# An antibody Fv against an Actinomycetes nitroreductase

The starting design was an antibody Fv modelled against a nitroreductase from Actinomycetes. All structures and binding outcomes here are predictions, with no measured affinities behind them.

Target sequence: MKRIRRKGGGKLMGMNALVLTTTGRKSGEPRESPVGWFPGQDGSWIIVASAAGAAKNPAWYYNLSAHPDKAQVQIGSRKVDVVAEQLHGEERIGAWRQITTAAPRFAQYQVKTDRELPIIRLIPRSPD

Starting design: VH: QVQLQESGPGLVKPSQTLSLTCSFSGFSIFTIGMRVGWIRQPSGKGLEWLAYILLEDDKGYNPSLKSRLTISKDTSKNQVSLKITSVTAADTAVYFCARDYQRYISYWGQGTLVTVSS VL: DIQMTQSTSSLSASVGDRVTITCRASQRISNYLAWYQQKPGKAVKLLIYYANRLQSGVPSRFSGSGSGTDYTLTISSLQQEDFATYFCQQSYSDAVTFGQGTKLEIK

Modelled complex:
Amino acid sequence: MKRIRRKGGGKLMGMNALVLTTTGRKSGEPRESPVGWFPGQDGSWIIVASAAGAAKNPAWYYNLSAHPDKAQVQIGSRKVDVVAEQLHGEERIGAWRQITTAAPRFAQYQVKTDRELPIIRLIPRSPD
Amino acid sequence: QVQLQESGPGLVKPSQTLSLTCSFSGFSIFTIGMRVGWIRQPSGKGLEWLAYILLEDDKGYNPSLKSRLTISKDTSKNQVSLKITSVTAADTAVYFCARDYQRYISYWGQGTLVTVSS
Amino acid sequence: DIQMTQSTSSLSASVGDRVTITCRASQRISNYLAWYQQKPGKAVKLLIYYANRLQSGVPSRFSGSGSGTDYTLTISSLQQEDFATYFCQQSYSDAVTFGQGTKLEIK
């Protein structure tokens, strides 16, 4: 995570990465996770709850499920509050195509598990 | 199109368990920020939140009623159910099923009246 | 629990009036506030979310404002169909609470 916070950002397993801070679904405490990202619409970030094809979603997915509007992204020195939204239908189909084209290993992750890998859009929000 | 339909007993005797079912369509509970729950309104009074349920059986209950409430879901039937034990006349109300997305209730059912009376 | 107070339980107004309904939280709620409209025989309708955002399909004469603990719903030019009961709701905490409601009646 320290490398992701450095000026200019960092990479995780050859991908652009961010630090995702979520709010613990039971504890309410901040939880930081390094996550690879893809560009989304209007300055949003796309992330995939792949856990490298593990059977369960990563912990941050469940934290976002309970507290989708209590999350923050850090890329380099930039910190941005975000709201999380899960993609479905045509939006998901399009996003999956872009993801697997840019990073074919995600198709391999999907083959490893019966769960459909959630695709999440992190939407910047203005301060209150 | 999002739809929520409440089903309840109409009349329940004091000390019994009140059971309610919400059948929903047009959305999936398996998405982040989505919750389905129950809100009640006694005649001529305000709204009182009872419970929500999320994916993976995460649940929230109104603290003042928690010992009497059980919320559950049957995802194969798109149903959410609420039980309220040891009912009294104070539990007489219209009961609404509600879809809460991203912390606001965008869809409400029409409500079902439950009367607690001998 | 976060208490939500609507100090006015009933308000009389005429068609064309500008109407303001207030809601106060017992602590800061970071704009996690919604406004609902309830009419007899109709499903409850979301009007405003996140303090000041208009729900799709809601007429633009409705607006929300406020921050911290003090929030308002405004109807800029009251119409016949706006006579209803209005509730505020906080969703800052996991224990959701509503205001007592403000009934808007024909003068």

Binder residues are marked HC (heavy chain) or LC (light chain), numbered sequentially along each chain and not by an antibody scheme.

In CDR-H1, HC I32 lay among target Y61, L64, S65, A84 and I120, flanked by hydrogen bonds from HC T31 and G33. CDR-H2 rested on the target helix carrying Y61, Y62, S65 and A66, and HC D58 formed a salt bridge with target R25. CDR-H3 met the loop after that helix, while the light chain reached target D69, R125 and D128.

## CDR-H1 and CDR-H3

The first replacement was HC T31→L. The threonine had packed against target Q86 and H88 and hydrogen-bonded to H88. The variant ranked worse than the start and was set aside. It could not be placed reliably on the target, but leucine's lack of a hydroxyl for that bond was a plausible cause.

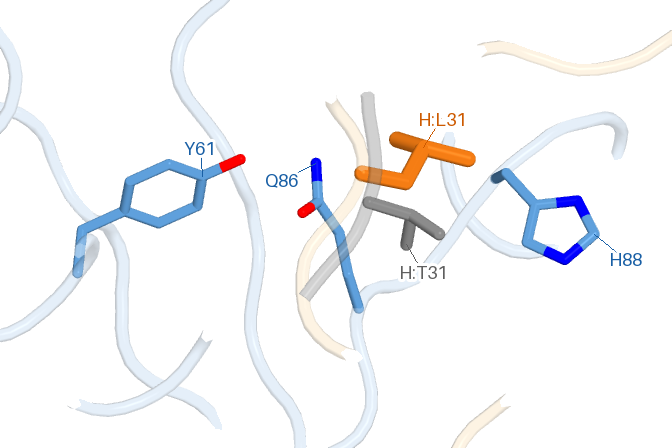
HC T31→L beside target Y61, Q86 and H88, with the old side chain gray, the new one orange and target residues blue. In every panel, a dashed line is a polar contact in that particular model; only those that persist from model to model count as bonds in the text.

HC R103→K changed an arginine that hydrogen-bonded to target H67 and the A66 backbone, formed a salt bridge with D69, and sat near the like charge of K70. This variant was predicted to bind better and became the best design so far. Lysine gave up the A66 bond but kept the H67 bond and the salt bridge, and it packed against D69, still close to K70. LC Y32 also gained a hydrogen bond to target R125. The slimmer cation may have fitted this loop more comfortably.

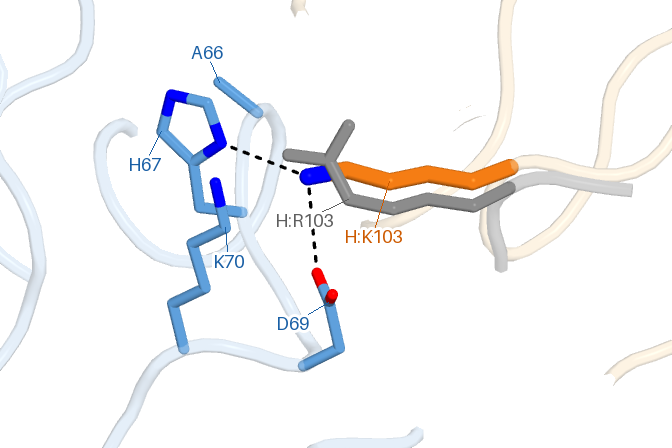
HC R103→K with target A66, H67, D69 and K70.

HC F30→N replaced a phenylalanine that only grazed target Y61, Q86 and H88. The variant ranked better, and the replacement was carried forward alongside HC K103. Asparagine merely brushed Y61 and Q86, while LC Y50 picked up packing against target D128. The local contacts did not explain the gain, though a polar residue may have suited a position where the ring had little to cover.

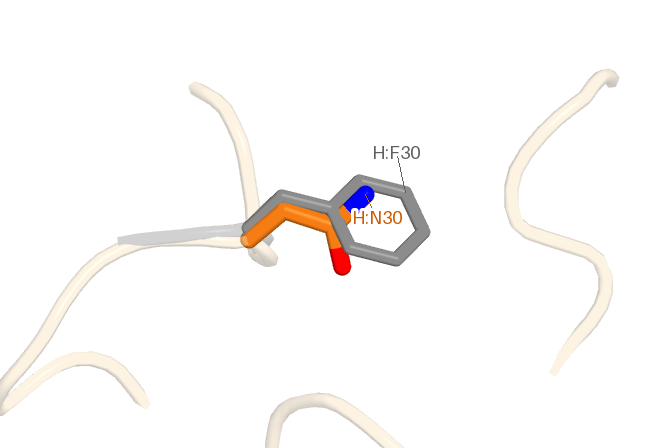
HC F30→N, with no target residue near enough to draw.

## Along the target helix and its neighbouring loop and strand

In HC L55→T, the original leucine had rested against target Y61, Y62 and S65. Predicted binding was far worse than for the best design so far. Threonine kept only a faint contact with S65, and LC Y50 lost its packing against target D128. The shorter, more polar side chain probably could not cover the tyrosine rings.

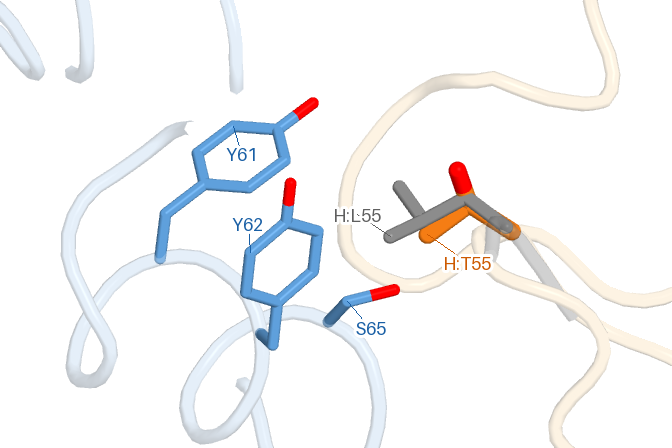
HC L55→T with target Y61, Y62 and S65.

Next came HC Q102→I, at a glutamine that lay against target P68 and hydrogen-bonded to the A84 backbone. The variant ranked worse, so glutamine stayed. Isoleucine still met P68 and added target V83, but the extra nonpolar contact apparently did not repay the lost hydrogen bond.

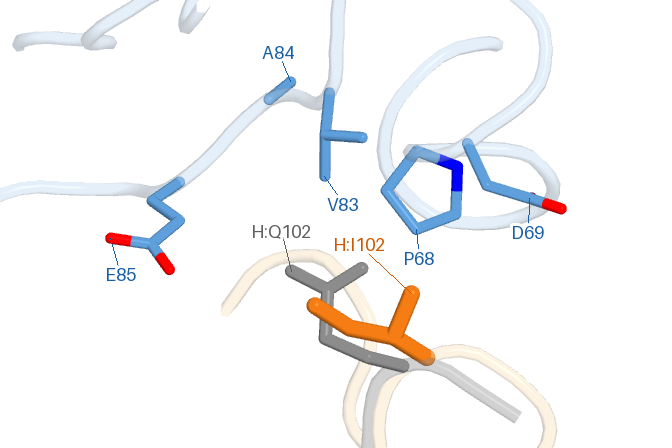
HC Q102→I with target P68, D69, V83, A84 and E85.

LC Y32→G removed a tyrosine that both packed against and hydrogen-bonded to target D69. This variant was predicted to bind far worse and was dropped. No dependable bound arrangement emerged. Glycine offers neither ring nor hydroxyl, so the light chain likely lost an important foothold, and its loop may have loosened.

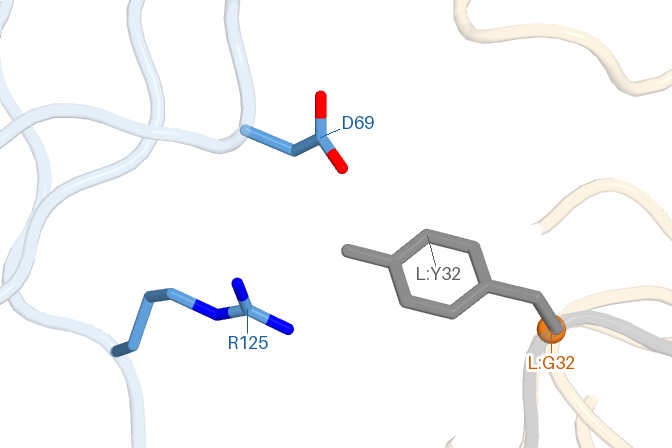
LC Y32→G, laid onto the earlier design's pose, with target D69 and R125.

HC Y101→K exchanged a tyrosine that made only glancing contact with target E85. It ranked worse than the best design so far. Lysine found no lasting partner on the target, despite the nearby acid. The contacts left the loss largely unexplained, although the ring may have helped support CDR-H3.

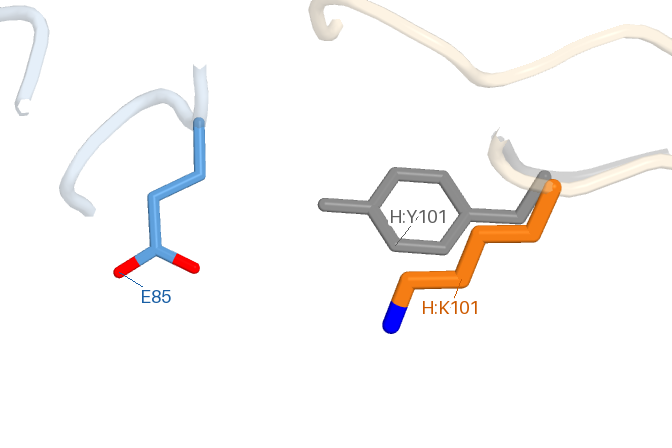
HC Y101→K beside target E85.

## CDR-H2 and CDR-H1

HC G60→Y put a large side chain where glycine had made no stable contact with the target. The variant ranked better and took over as the best design so far. Tyrosine hydrogen-bonded to the backbone of target R25, although LC Y50 lost its packing against target D128. The added reach probably extended the interface along the loop already held by HC D58.

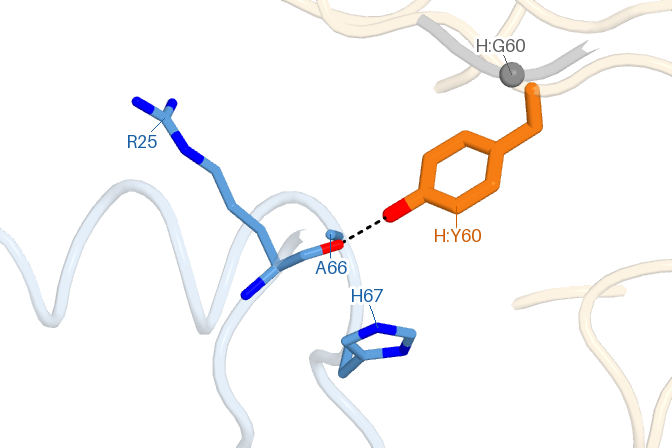
HC G60→Y with target R25, A66 and H67.

HC I29→L altered another residue with no persistent target contact. The ranking was essentially unchanged, and isoleucine was retained. Leucine did not engage the target either, consistent with a conservative swap outside the contact surface.

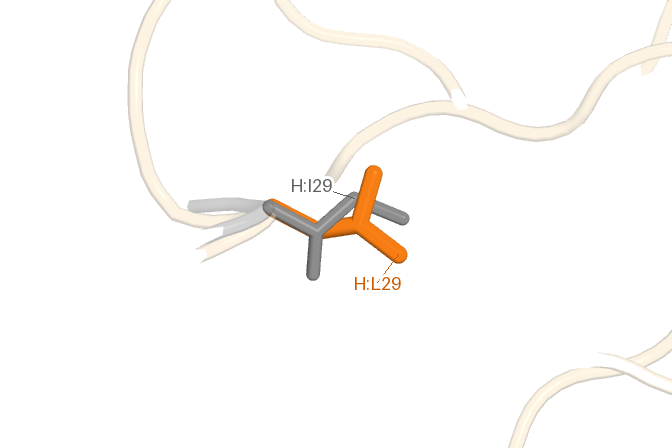
HC I29→L, with no target residue close enough to show.

With HC L54→Q, the residue replaced was a leucine lying against target A66. The variant was predicted to bind far worse and was not kept. Its position on the target was uncertain, but a polar amide would be expected to make a poor partner for alanine's methyl group.

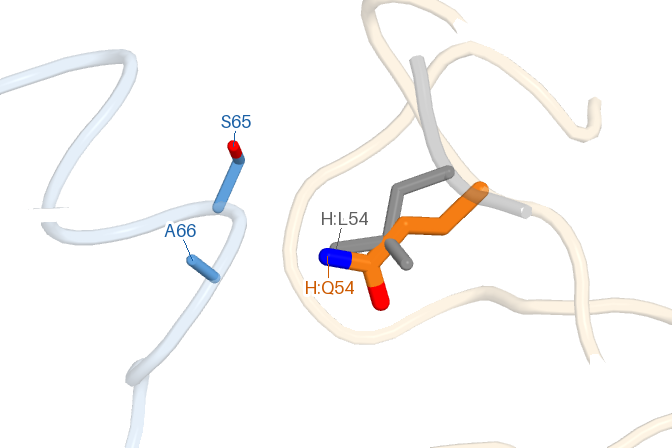
HC L54→Q with target S65 and A66.

HC G33→Y replaced a glycine whose backbone hydrogen-bonded to the backbone of target S65. It ranked far worse, and glycine remained. The modelling gave no trustworthy complex. Such a bond needs the main chains to approach closely, which probably left no room for an aromatic ring.

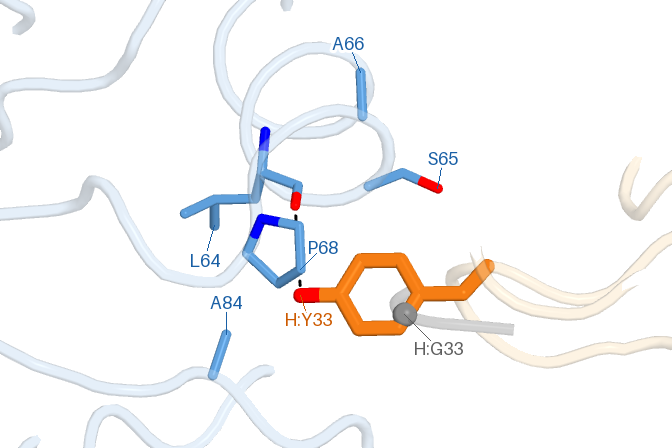
HC G33→Y with target L64, S65, A66, P68 and A84.

## The target's polar patches and hydrophobic pocket

HC K103→Y changed the lysine that hydrogen-bonded to target H67 and formed a closely packed salt bridge with D69, near K70. Predicted binding was far worse, so lysine stayed. The variant could not be positioned with confidence. Arginine and lysine had both paired with D69, suggesting that this site needed a positive charge, and the rigid ring may also have fitted poorly.

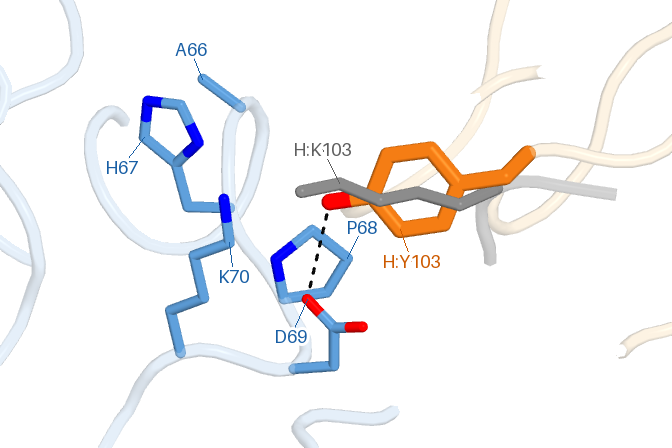
HC K103→Y with target A66, H67, P68, D69 and K70.

HC T31→V returned to the threonine, which in the best design so far packed against and hydrogen-bonded to target H88. The variant ranked far worse and was discarded. Valine preserved the packing but lost the bond. Because valine nearly matches threonine in shape, this pointed to the hydroxyl as the important feature, in agreement with the leucine variant.

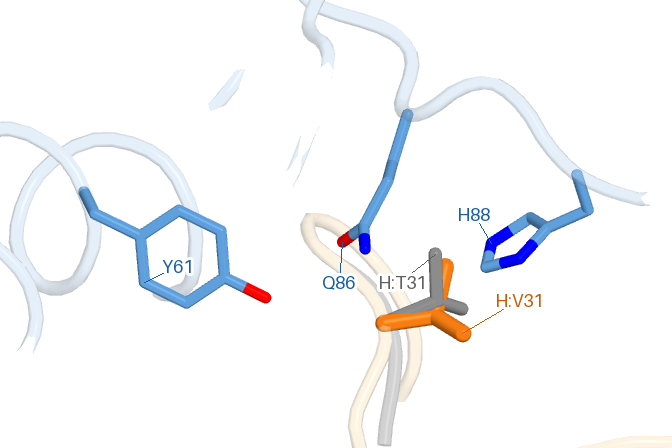
HC T31→V with target Y61, Q86 and H88.

HC I32→N replaced an isoleucine nestled among target Y61, L64, S65, A84, E85, Q86 and I120, with its backbone hydrogen-bonded to Q86. This variant was predicted to bind far worse and was not carried forward. No reliable placement was found. Asparagine was likely too polar for a pocket with so much nonpolar lining.

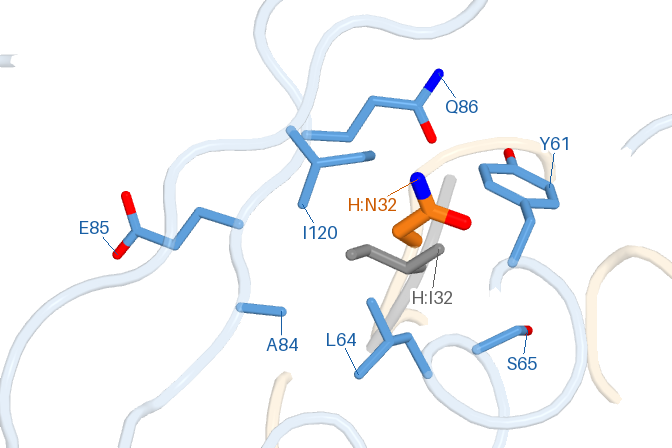
HC I32→N, laid onto the earlier design's pose, with target Y61, L64, S65, A84, E85, Q86 and I120.

HC Y60→D exchanged the tyrosine bonded to the backbone of target R25. It ranked worse than the best design so far. Aspartate formed a salt bridge with R25 in place of that bond, and LC Y32 lost its hydrogen bond to target R125. With HC D58 already paired to R25, another acid may have added little while crowding negative charges together.

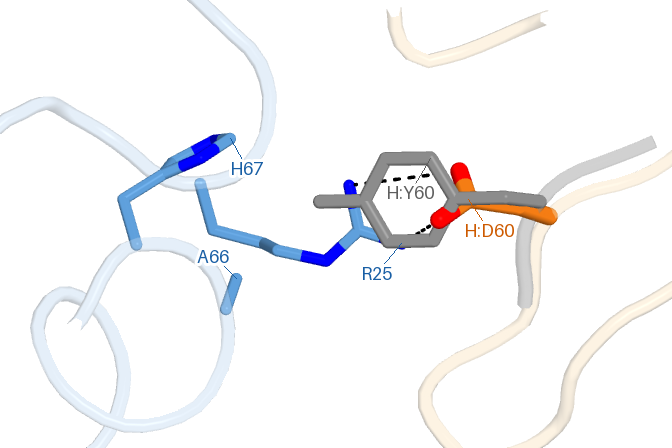
HC Y60→D with target R25, A66 and H67.

## The whole interface

The best design overall carried HC F30→N, HC G60→Y and HC R103→K. It ranked far better than the start, and its interface was predicted with moderate confidence.

Final design: VH: QVQLQESGPGLVKPSQTLSLTCSFSGFSINTIGMRVGWIRQPSGKGLEWLAYILLEDDKYYNPSLKSRLTISKDTSKNQVSLKITSVTAADTAVYFCARDYQKYISYWGQGTLVTVSS VL: DIQMTQSTSSLSASVGDRVTITCRASQRISNYLAWYQQKPGKAVKLLIYYANRLQSGVPSRFSGSGSGTDYTLTISSLQQEDFATYFCQQSYSDAVTFGQGTKLEIK

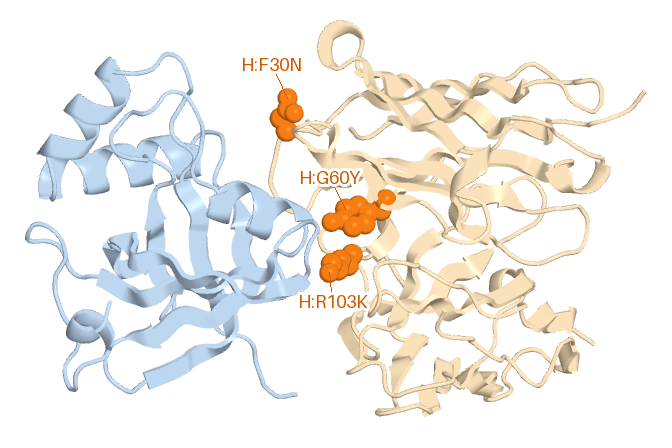
The final complex, with the target pale blue, the binder pale orange and side chains that differ from the start as orange spheres.

Against this target, the predictions favored a nonpolar core: HC I32 in the pocket between helix and strands, HC L54 and L55 on the helix, and glycine at HC 33 for a close backbone approach. Around it they favored specific polar partners: the HC T31 hydroxyl for target H88, HC Q102 for the target A84 backbone, and HC K103 with LC Y32 for target D69. At the edges, tyrosine at HC 60 reached the target R25 backbone, and asparagine outranked phenylalanine at HC 30.

The predictions argued against polar residues in the core, bulk at HC 33, loss of the charge at HC 103, and removal of LC Y32 or HC Y101. Trading an existing hydrogen bond for extra packing or another salt bridge was also predicted to weaken binding.